# Reading a minibinder's interface with a murein endopeptidase

An arginine projects from a helix of the target, the penicillin-insensitive murein endopeptidase of Paracidovorax, offering a charged tip on a long, partly nonpolar stem. Leucines line the same helix, and loops nearby carry a second arginine and more hydrophobic side chains.

Target sequence: MRGGQYCHPHLLNFLLAAGRKWALMDHRRFGVGNISLAGGATFSPHHSHRNGLQVDIRPLRKDGRQLPVKHGSPDCDRQATARLVACFQSTGMVRAVFFNDGRIPRVHPIAGHDDHLHIEVHG

Starting minibinder, 84 residues: NKEEKENKDMVKLFLASKKFFKKNGMDIKAVLKIAAAGLAGSETKEGRDYRSFEKFAKKFLKKRGMKFNKQTAIFLIDLLAILA

A model of the two together, with the target as the first chain:
């Protein structure tokens, strides 16, 4: 049922490139949340059905578990999350990263982004 | 360049992986169980399905000069479960 989400080919390219790069760097899996069409914390009411260029990614936990975590939590691994952001940015496909931890390079803090990275790729 | 080729080959692998799981009659619930069984090293049907998929993906990437690891296979399965 989750397969009803629209994933633009450029977003698919990004997810595959980033996922492979990360898999060669760290044993911890990053959690892929909702694609921009699928609800959750991610939505774009004006363009959600035509766009498909956004994805929510969970920050990494120190224990490596696939569970929610907020950027200020002692369970959140900021250094690993920063490496994950750097990995994403290294693909050259990222237009924007929103996340409420301004200490992480190359993210833009925006209200409502405490527990996920919002990634947008170029159209 | 090399990175662009590798990215294209990953898309090809993803599409081939989708066909692989479809031919085995797998739905989203089965695909997630296969990932869990792969991580646990289980001797269940799902564990055997994981190892079959792992062998397929490893061969695909090796033929293209690309490194493989278990985490790449698990990520592909996770992504299929999300997008299937």
């Amino acid at each position: 049922m989750r397969g009803g989400q629209y994933c633009h080919p450029h977003l698919l390219n990004f997810l595959l490139a980033a996922g492979r790069k990360w898999a060669l760097m760290d044993h911890r899996r990053f959690g892929v949340g909702n694609i921009s069409l699928a609800g959750g914390a991610t939505f774009s009411p004006h363009h959600s059905h035509r766009n498909g260029l956004q994805v929510d990614i969970r920050p990494l936990r120190k224990d490596g578990r696939q569970l929610p975590v907020k950027h200020g939590s002692p369970d959140c691994d900021r250094q690993a999350t920063a490496r994950l952001v750097a990995c994403f940015q290294s693909t050259g496909m990222v237009r924007a990263v929103f996340f409420n931890d301004g200490r992480i390079p190359r993210v833009h803090p925006i209200a409502g982004h405490d527990d996920h990275l919002h990634i947008e790729v170029h159209g | 360049n090399k990175e662009e080729k590798e990215n294209k080959d990953m898309v090809k692998l993803f599409l081939a992986s989708k066909k692989f799981f479809k031919k085995n009659g797998m739905d989203i619930k089965a695909v997630l169980k296969i990932a869990a069984a792969g991580l646990a090293g289980s001797e269940t049907k799902e564990g055997r399905d994981y190892r079959s998929f792992e062998k397929f993906a490893k061969k695909f990437l090796k033929k293209r000069g690309m490194k493989f690891n278990k985490q790449t296979a698990i990520f592909l399965i996770d992504l299929l479960a999300i997008l299937a």

That first arginine is the target's Arg20, and the binder approaches the surface around it mainly with helices 1 and 4. All structures and outcomes here come from computation, and none was measured by experiment. Each variant is made from, and compared with, the working design, meaning the best one so far.

## Variant 1

Q: What happens with glutamine in place of Ile82, on the binder's helix 4?

A: The variant is much less likely to bind, by the model. Ile82 rests against the target's Val32. Glutamine still reaches it, but probably suits this nonpolar spot poorly with its polar amide. Elsewhere, the binder's Asn69 loses a hydrogen bond to the target backbone and its Gln71 gains one. The starting design stays.

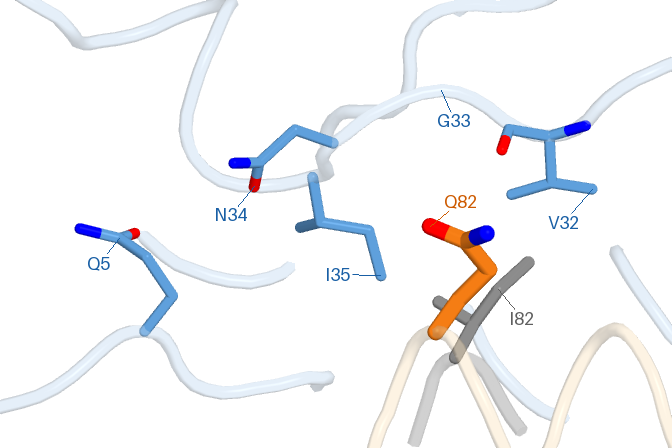
Glutamine (new, orange) in place of Ile82 (old, gray), with target residues including Val32 and Ile35 in blue. Dashes in these pictures mark polar contacts in a single prediction; the text counts only contacts that most of the models share.

## Variant 2

Q: What about asparagine in place of Leu83, near the end of helix 4?

A: Predicted binding is about the same. Leucine lies against the target's Cys7, whereas asparagine only grazes it, so that contact seems to contribute little. Leu83 is kept.

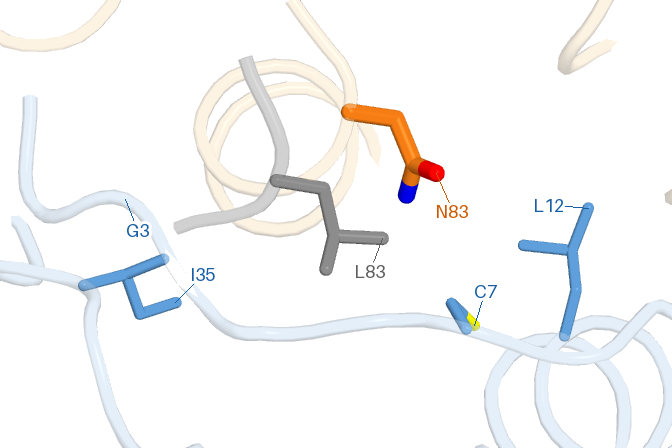
Asparagine in place of Leu83, near the target's Cys7, Leu12 and Ile35.

## Variant 3

Q: How does the binder fare with valine in place of Phe14, on helix 1?

A: A much weaker binder is expected. The phenylalanine ring covers the target's Leu12 and Leu16, and with valine the model cannot place the binder reliably. Valine is hydrophobic too, but presumably too short to span these leucines. Phe14 stays.

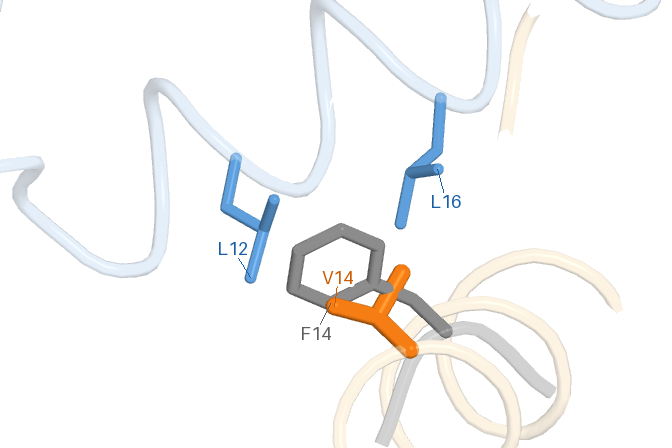
Valine in place of Phe14, beside the target's Leu12 and Leu16.

## Variant 4

Q: What is the effect of leucine in place of Phe75, on helix 4?

A: By the model, binding becomes less likely. Phe75 touches the target's Leu15, Leu16, Gly19 and Phe30, while leucine keeps only Leu16 and Gly19. The binder shifts, gaining some contacts along helix 1 but losing that of its Phe14 with the target's Leu16. The smaller side chain probably underfills this space, and the change is dropped.

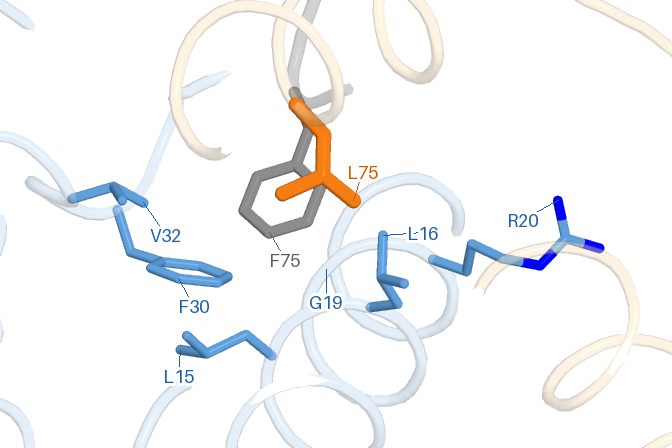
Leucine in place of Phe75, among the target's Leu15, Leu16, Gly19 and Phe30.

## Variant 5

Q: What follows from methionine in place of Glu6, on helix 1?

A: This is expected to be a far weaker binder. Glu6 forms a salt bridge with the target's Arg20. Methionine is similarly long but uncharged, and no dependable bound arrangement emerges, which suggests that the charge matters. Glu6 remains.

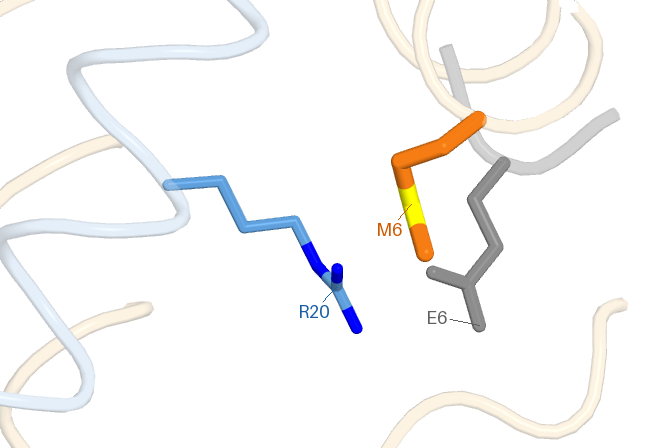
Methionine in place of Glu6, laid onto the earlier design's pose beside the target's Arg20.

## Variant 6

Q: How does phenylalanine in place of Ile74, on helix 4, compare?

A: It is less likely to bind, by the model. Both side chains lean on the target's Arg29, but the neighboring binder residue Phe75 loses touch with the target's Leu16, while Asn69 gains contact with the target's Ala23. The added bulk may disturb how the helix sits, though the contacts give no clear cause. Ile74 is kept.

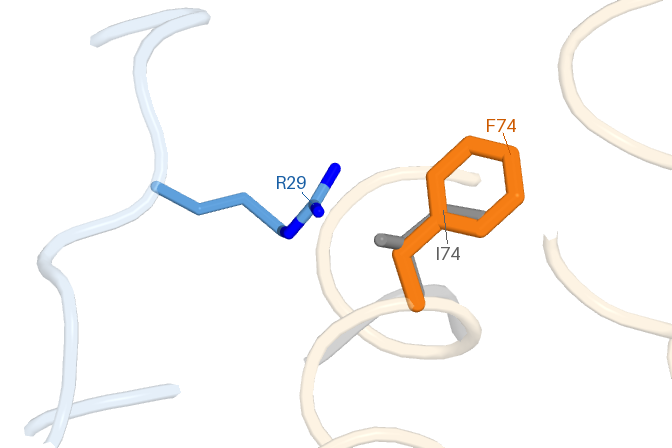
Phenylalanine in place of Ile74, next to the target's Arg29.

## Variant 7

Q: What does histidine in place of Leu83 do?

A: The model expects a weaker binder. Histidine meets the target's Cys7 just as leucine does, so the contacts do not explain the decline. Since asparagine was tolerated, the ring's shape is a likelier cause than polarity alone. Leu83 stays.

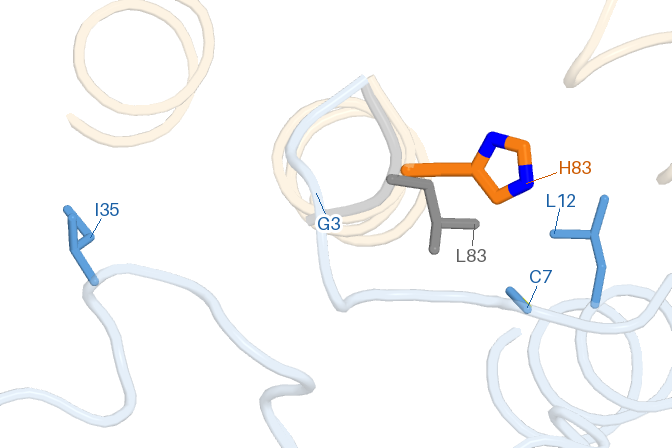
Histidine in place of Leu83, near the target's Cys7, Leu12 and Ile35.

## Variant 8

Q: What happens with asparagine in place of Asp9, on helix 1?

A: The variant is more likely to bind, by the model, and becomes the working design. Neither residue holds a consistent contact with the target, so the effect appears indirect, perhaps through the removal of a negative charge.

The interface does rearrange. The binder's Gln71 gains a hydrogen bond to the backbone of the target's Asp26, Thr72 meets the target's Arg20, and Phe75 trades the target's Leu16 for Val32. The binder's Met66 slips away from Arg20, and Asn69 loses its bond to the target backbone.

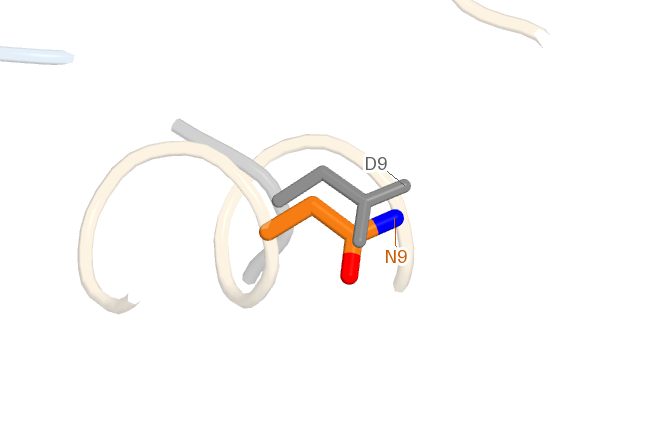
Asparagine in place of Asp9, with no target residue close enough to be drawn.

## Variant 9

Q: What comes of serine in place of Asp78, on helix 4?

A: Binding becomes far less likely, by the model. Asp78, which paired with the target's Arg29 at the start, lies against the target's Leu37 in the working design. Serine makes no lasting contact, and the binder's Phe75 and Ile82 both lose the target's Val32. A short, neutral side chain seems unable to hold this stretch against the loop. The change is discarded.

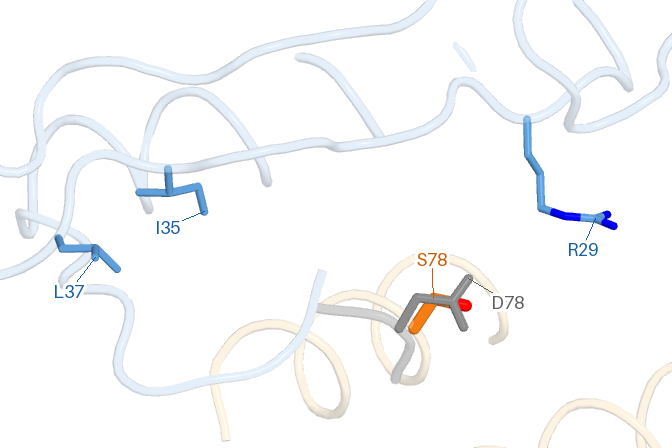
Serine in place of Asp78, near the target's Arg29, Ile35 and Leu37.

## Variant 10

Q: How does aspartate in place of Glu3, early in helix 1, fare?

A: It is expected to be a much weaker binder. Glu3 forms a salt bridge with the target's Lys21. Aspartate has the same charge but is one carbon shorter, and apparently cannot reach. The binder's Phe75 also loses the target's Val32. Glu3 remains.

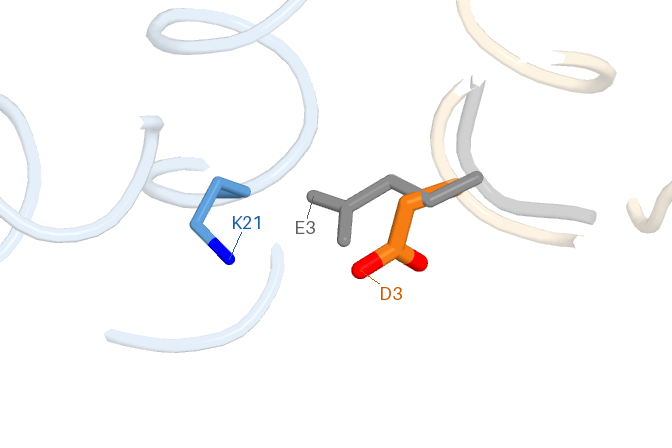
Aspartate in place of Glu3, with the target's Lys21.

## Variant 11

Q: What is the effect of alanine in place of Leu76, on helix 4?

A: A weaker binder is expected. Leu76 sits against the target's Leu16, which alanine's methyl group only brushes. The change probably leaves that leucine less well buried, and it is not kept.

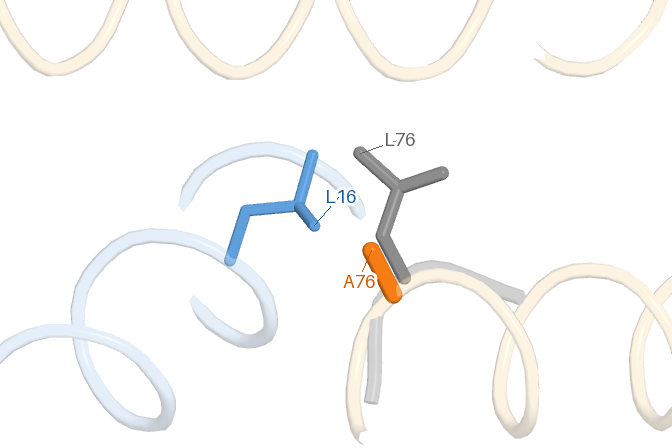
Alanine in place of Leu76, beside the target's Leu16.

## Variant 12

Q: What about phenylalanine in place of Glu3?

A: By the model, this variant is less likely to bind. The ring gives up the salt bridge and instead lies across the target's Ala17, Arg20 and Lys21. The binder's Asn7 gains hydrogen bonds to the target's Asn13 and Ala17, while Phe14 loses the target's Leu16. The new contacts may partly offset the missing charge pair, since aspartate fared worse. Glu3 stays.

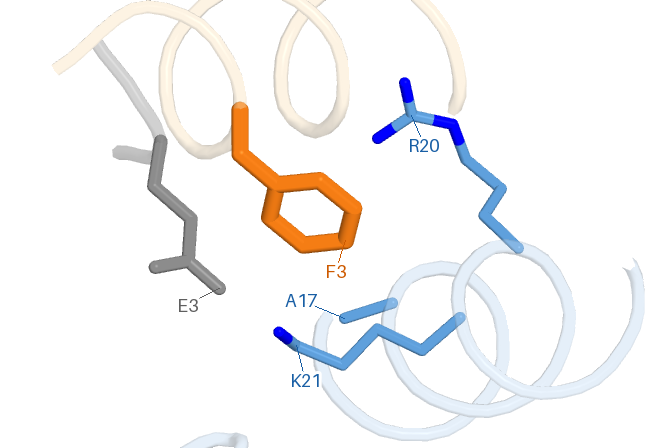
Phenylalanine in place of Glu3, with the target's Ala17, Arg20 and Lys21.

## Variant 13

Q: What follows from serine in place of Phe75?

A: The result is expected to be a far weaker binder. In the working design, Phe75 nestles among the target's Leu15, Gly19, Phe30 and Val32. With serine, the binder's position becomes uncertain, plausibly because a small polar group leaves this hydrophobic space empty. Phe75 is kept.

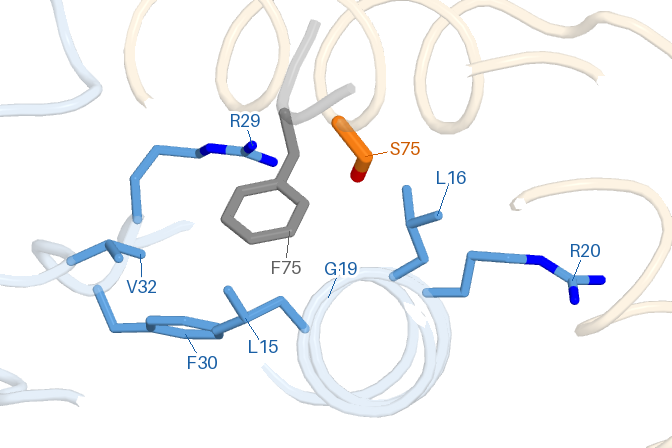
Serine in place of Phe75, among the target's Leu15, Gly19, Phe30 and Val32.

## Variant 14

Q: How does lysine in place of Phe75 compare with the working design?

A: It is much less likely to bind, by the model, which finds no convincing way to seat it. Lysine has length but no flat ring, and would presumably bring a charge into the nonpolar surroundings of the target's Leu15 and Phe30. The change is dropped.

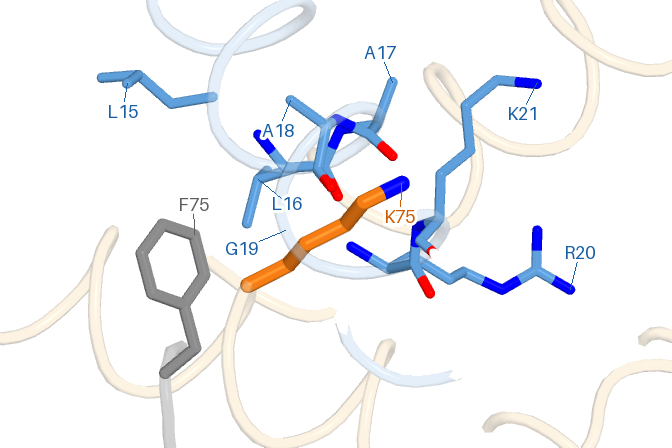
Lysine in place of Phe75, laid onto the earlier design's pose near the target's Leu15, Leu16, Gly19 and Arg20.

## Variant 15

Q: What does tryptophan in place of Met66, in the loop before helix 4, do?

A: The model expects a much weaker binder. Met66 only skims the target's Arg20, yet with tryptophan no reliable complex is predicted. So faint a contact does not explain this, though the large ring might crowd the interface or disturb the binder's loop. Met66 stays.

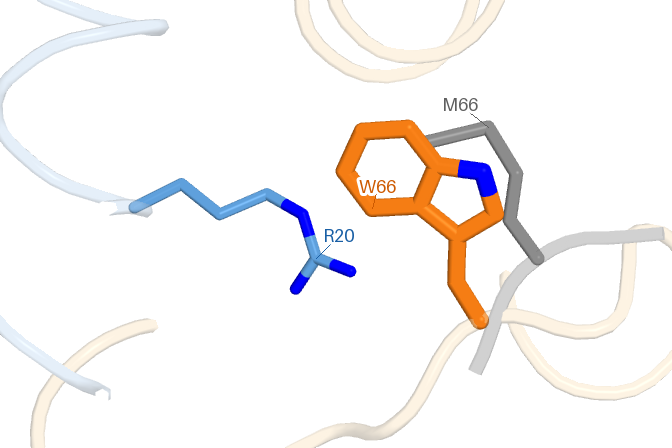
Tryptophan in place of Met66, near the target's Arg20.

## Variant 16

Q: What happens with tryptophan in place of Glu6?

A: Binding is far less likely, by the model. Glu6 lies along the target's Arg20 as well as pairing with its charge. Tryptophan can stack on arginine in principle, but here the binder finds no settled position. As with methionine, the lost salt bridge is the probable cause, and Glu6 remains.

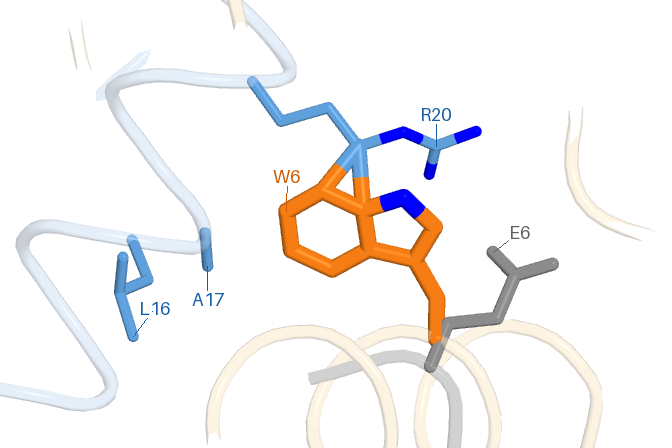
Tryptophan in place of Glu6, with the target's Leu16, Ala17 and Arg20.

## Variant 17

Q: What comes of glutamate in place of Asp78?

A: This is expected to be a stronger binder, and it becomes the working design. Where aspartate touched the target's Leu37, glutamate lies along the target's Arg29 and forms a salt bridge with it. The extra carbon probably lets the acid meet the arginine more comfortably. The gain comes even though the binder's Gln71 loses its bond to the target's Asp26 and its side-on contact with His27.

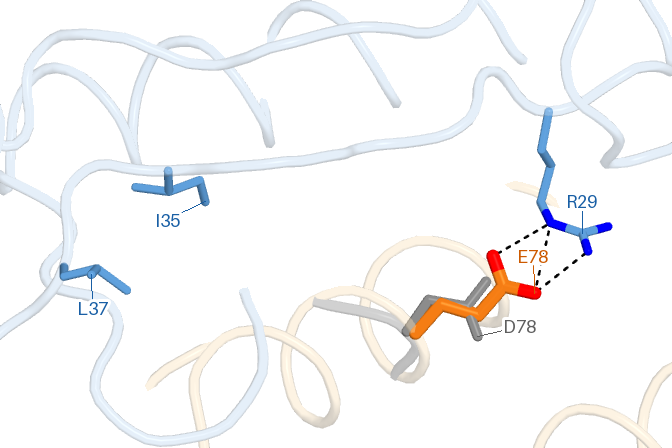
Glutamate in place of Asp78, near the target's Arg29, Ile35 and Leu37.

## Variant 18

Q: How does the binder fare with isoleucine in place of Phe75?

A: It is much less likely to bind, by the model. Isoleucine keeps the target's Gly19 but loses Leu15, Phe30 and Val32. Despite some new contacts elsewhere, the binder's Phe14 comes off the target's Leu16, and Gln71 loses a hydrogen bond to the backbone of the target's His27. Hydrophobicity without the ring's reach seems insufficient, so Phe75 stays.

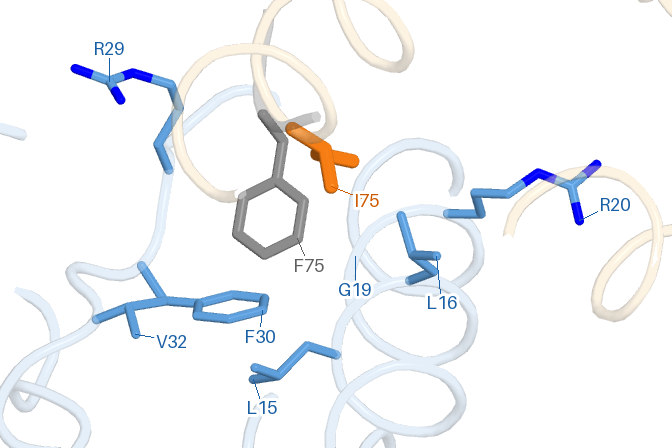
Isoleucine in place of Phe75, among the target's Leu15, Gly19, Phe30 and Val32.

## The final design

The best design overall is variant 17, which carries asparagine in place of Asp9 and glutamate in place of Asp78. It is expected to be a much stronger binder than the starting design, and its interface is predicted with confidence.

Final sequence: NKEEKENKNMVKLFLASKKFFKKNGMDIKAVLKIAAAGLAGSETKEGRDYRSFEKFAKKFLKKRGMKFNKQTAIFLIELLAILA

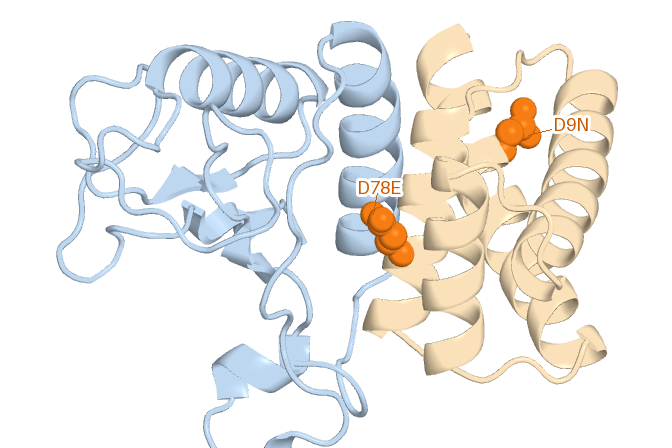
The whole final complex, with the target pale blue, the binder pale orange and the side chains that differ from the start as orange spheres.

## What this target wants

The predictions favor a hydrophobic center with two binder phenylalanines: Phe75 among the target's Leu15, Gly19, Phe30 and Val32, and Phe14 over its Leu12 and Leu16. Around them, the binder does better with leucine than alanine at 76, facing the target's Leu16, and with isoleucine than glutamine at 82, facing Val32. The binder's Met10, Val11 and Leu79 also line the interface but were never varied.

Around that center, the predictions favor glutamates that reach the target's basic residues: Glu3 for Lys21, Glu6 for Arg20 and Glu78 for Arg29. Length appears to matter along with charge, since aspartate does worse at both 3 and 78. Position 9, off the interface, prefers asparagine to aspartate, and position 83 accepts asparagine about as well as leucine.

By the model, the changes to avoid are shrinking either phenylalanine, putting a polar or charged group at 75, shortening or neutralizing the three glutamates, and adding rings at binder positions 66, 74 or 83.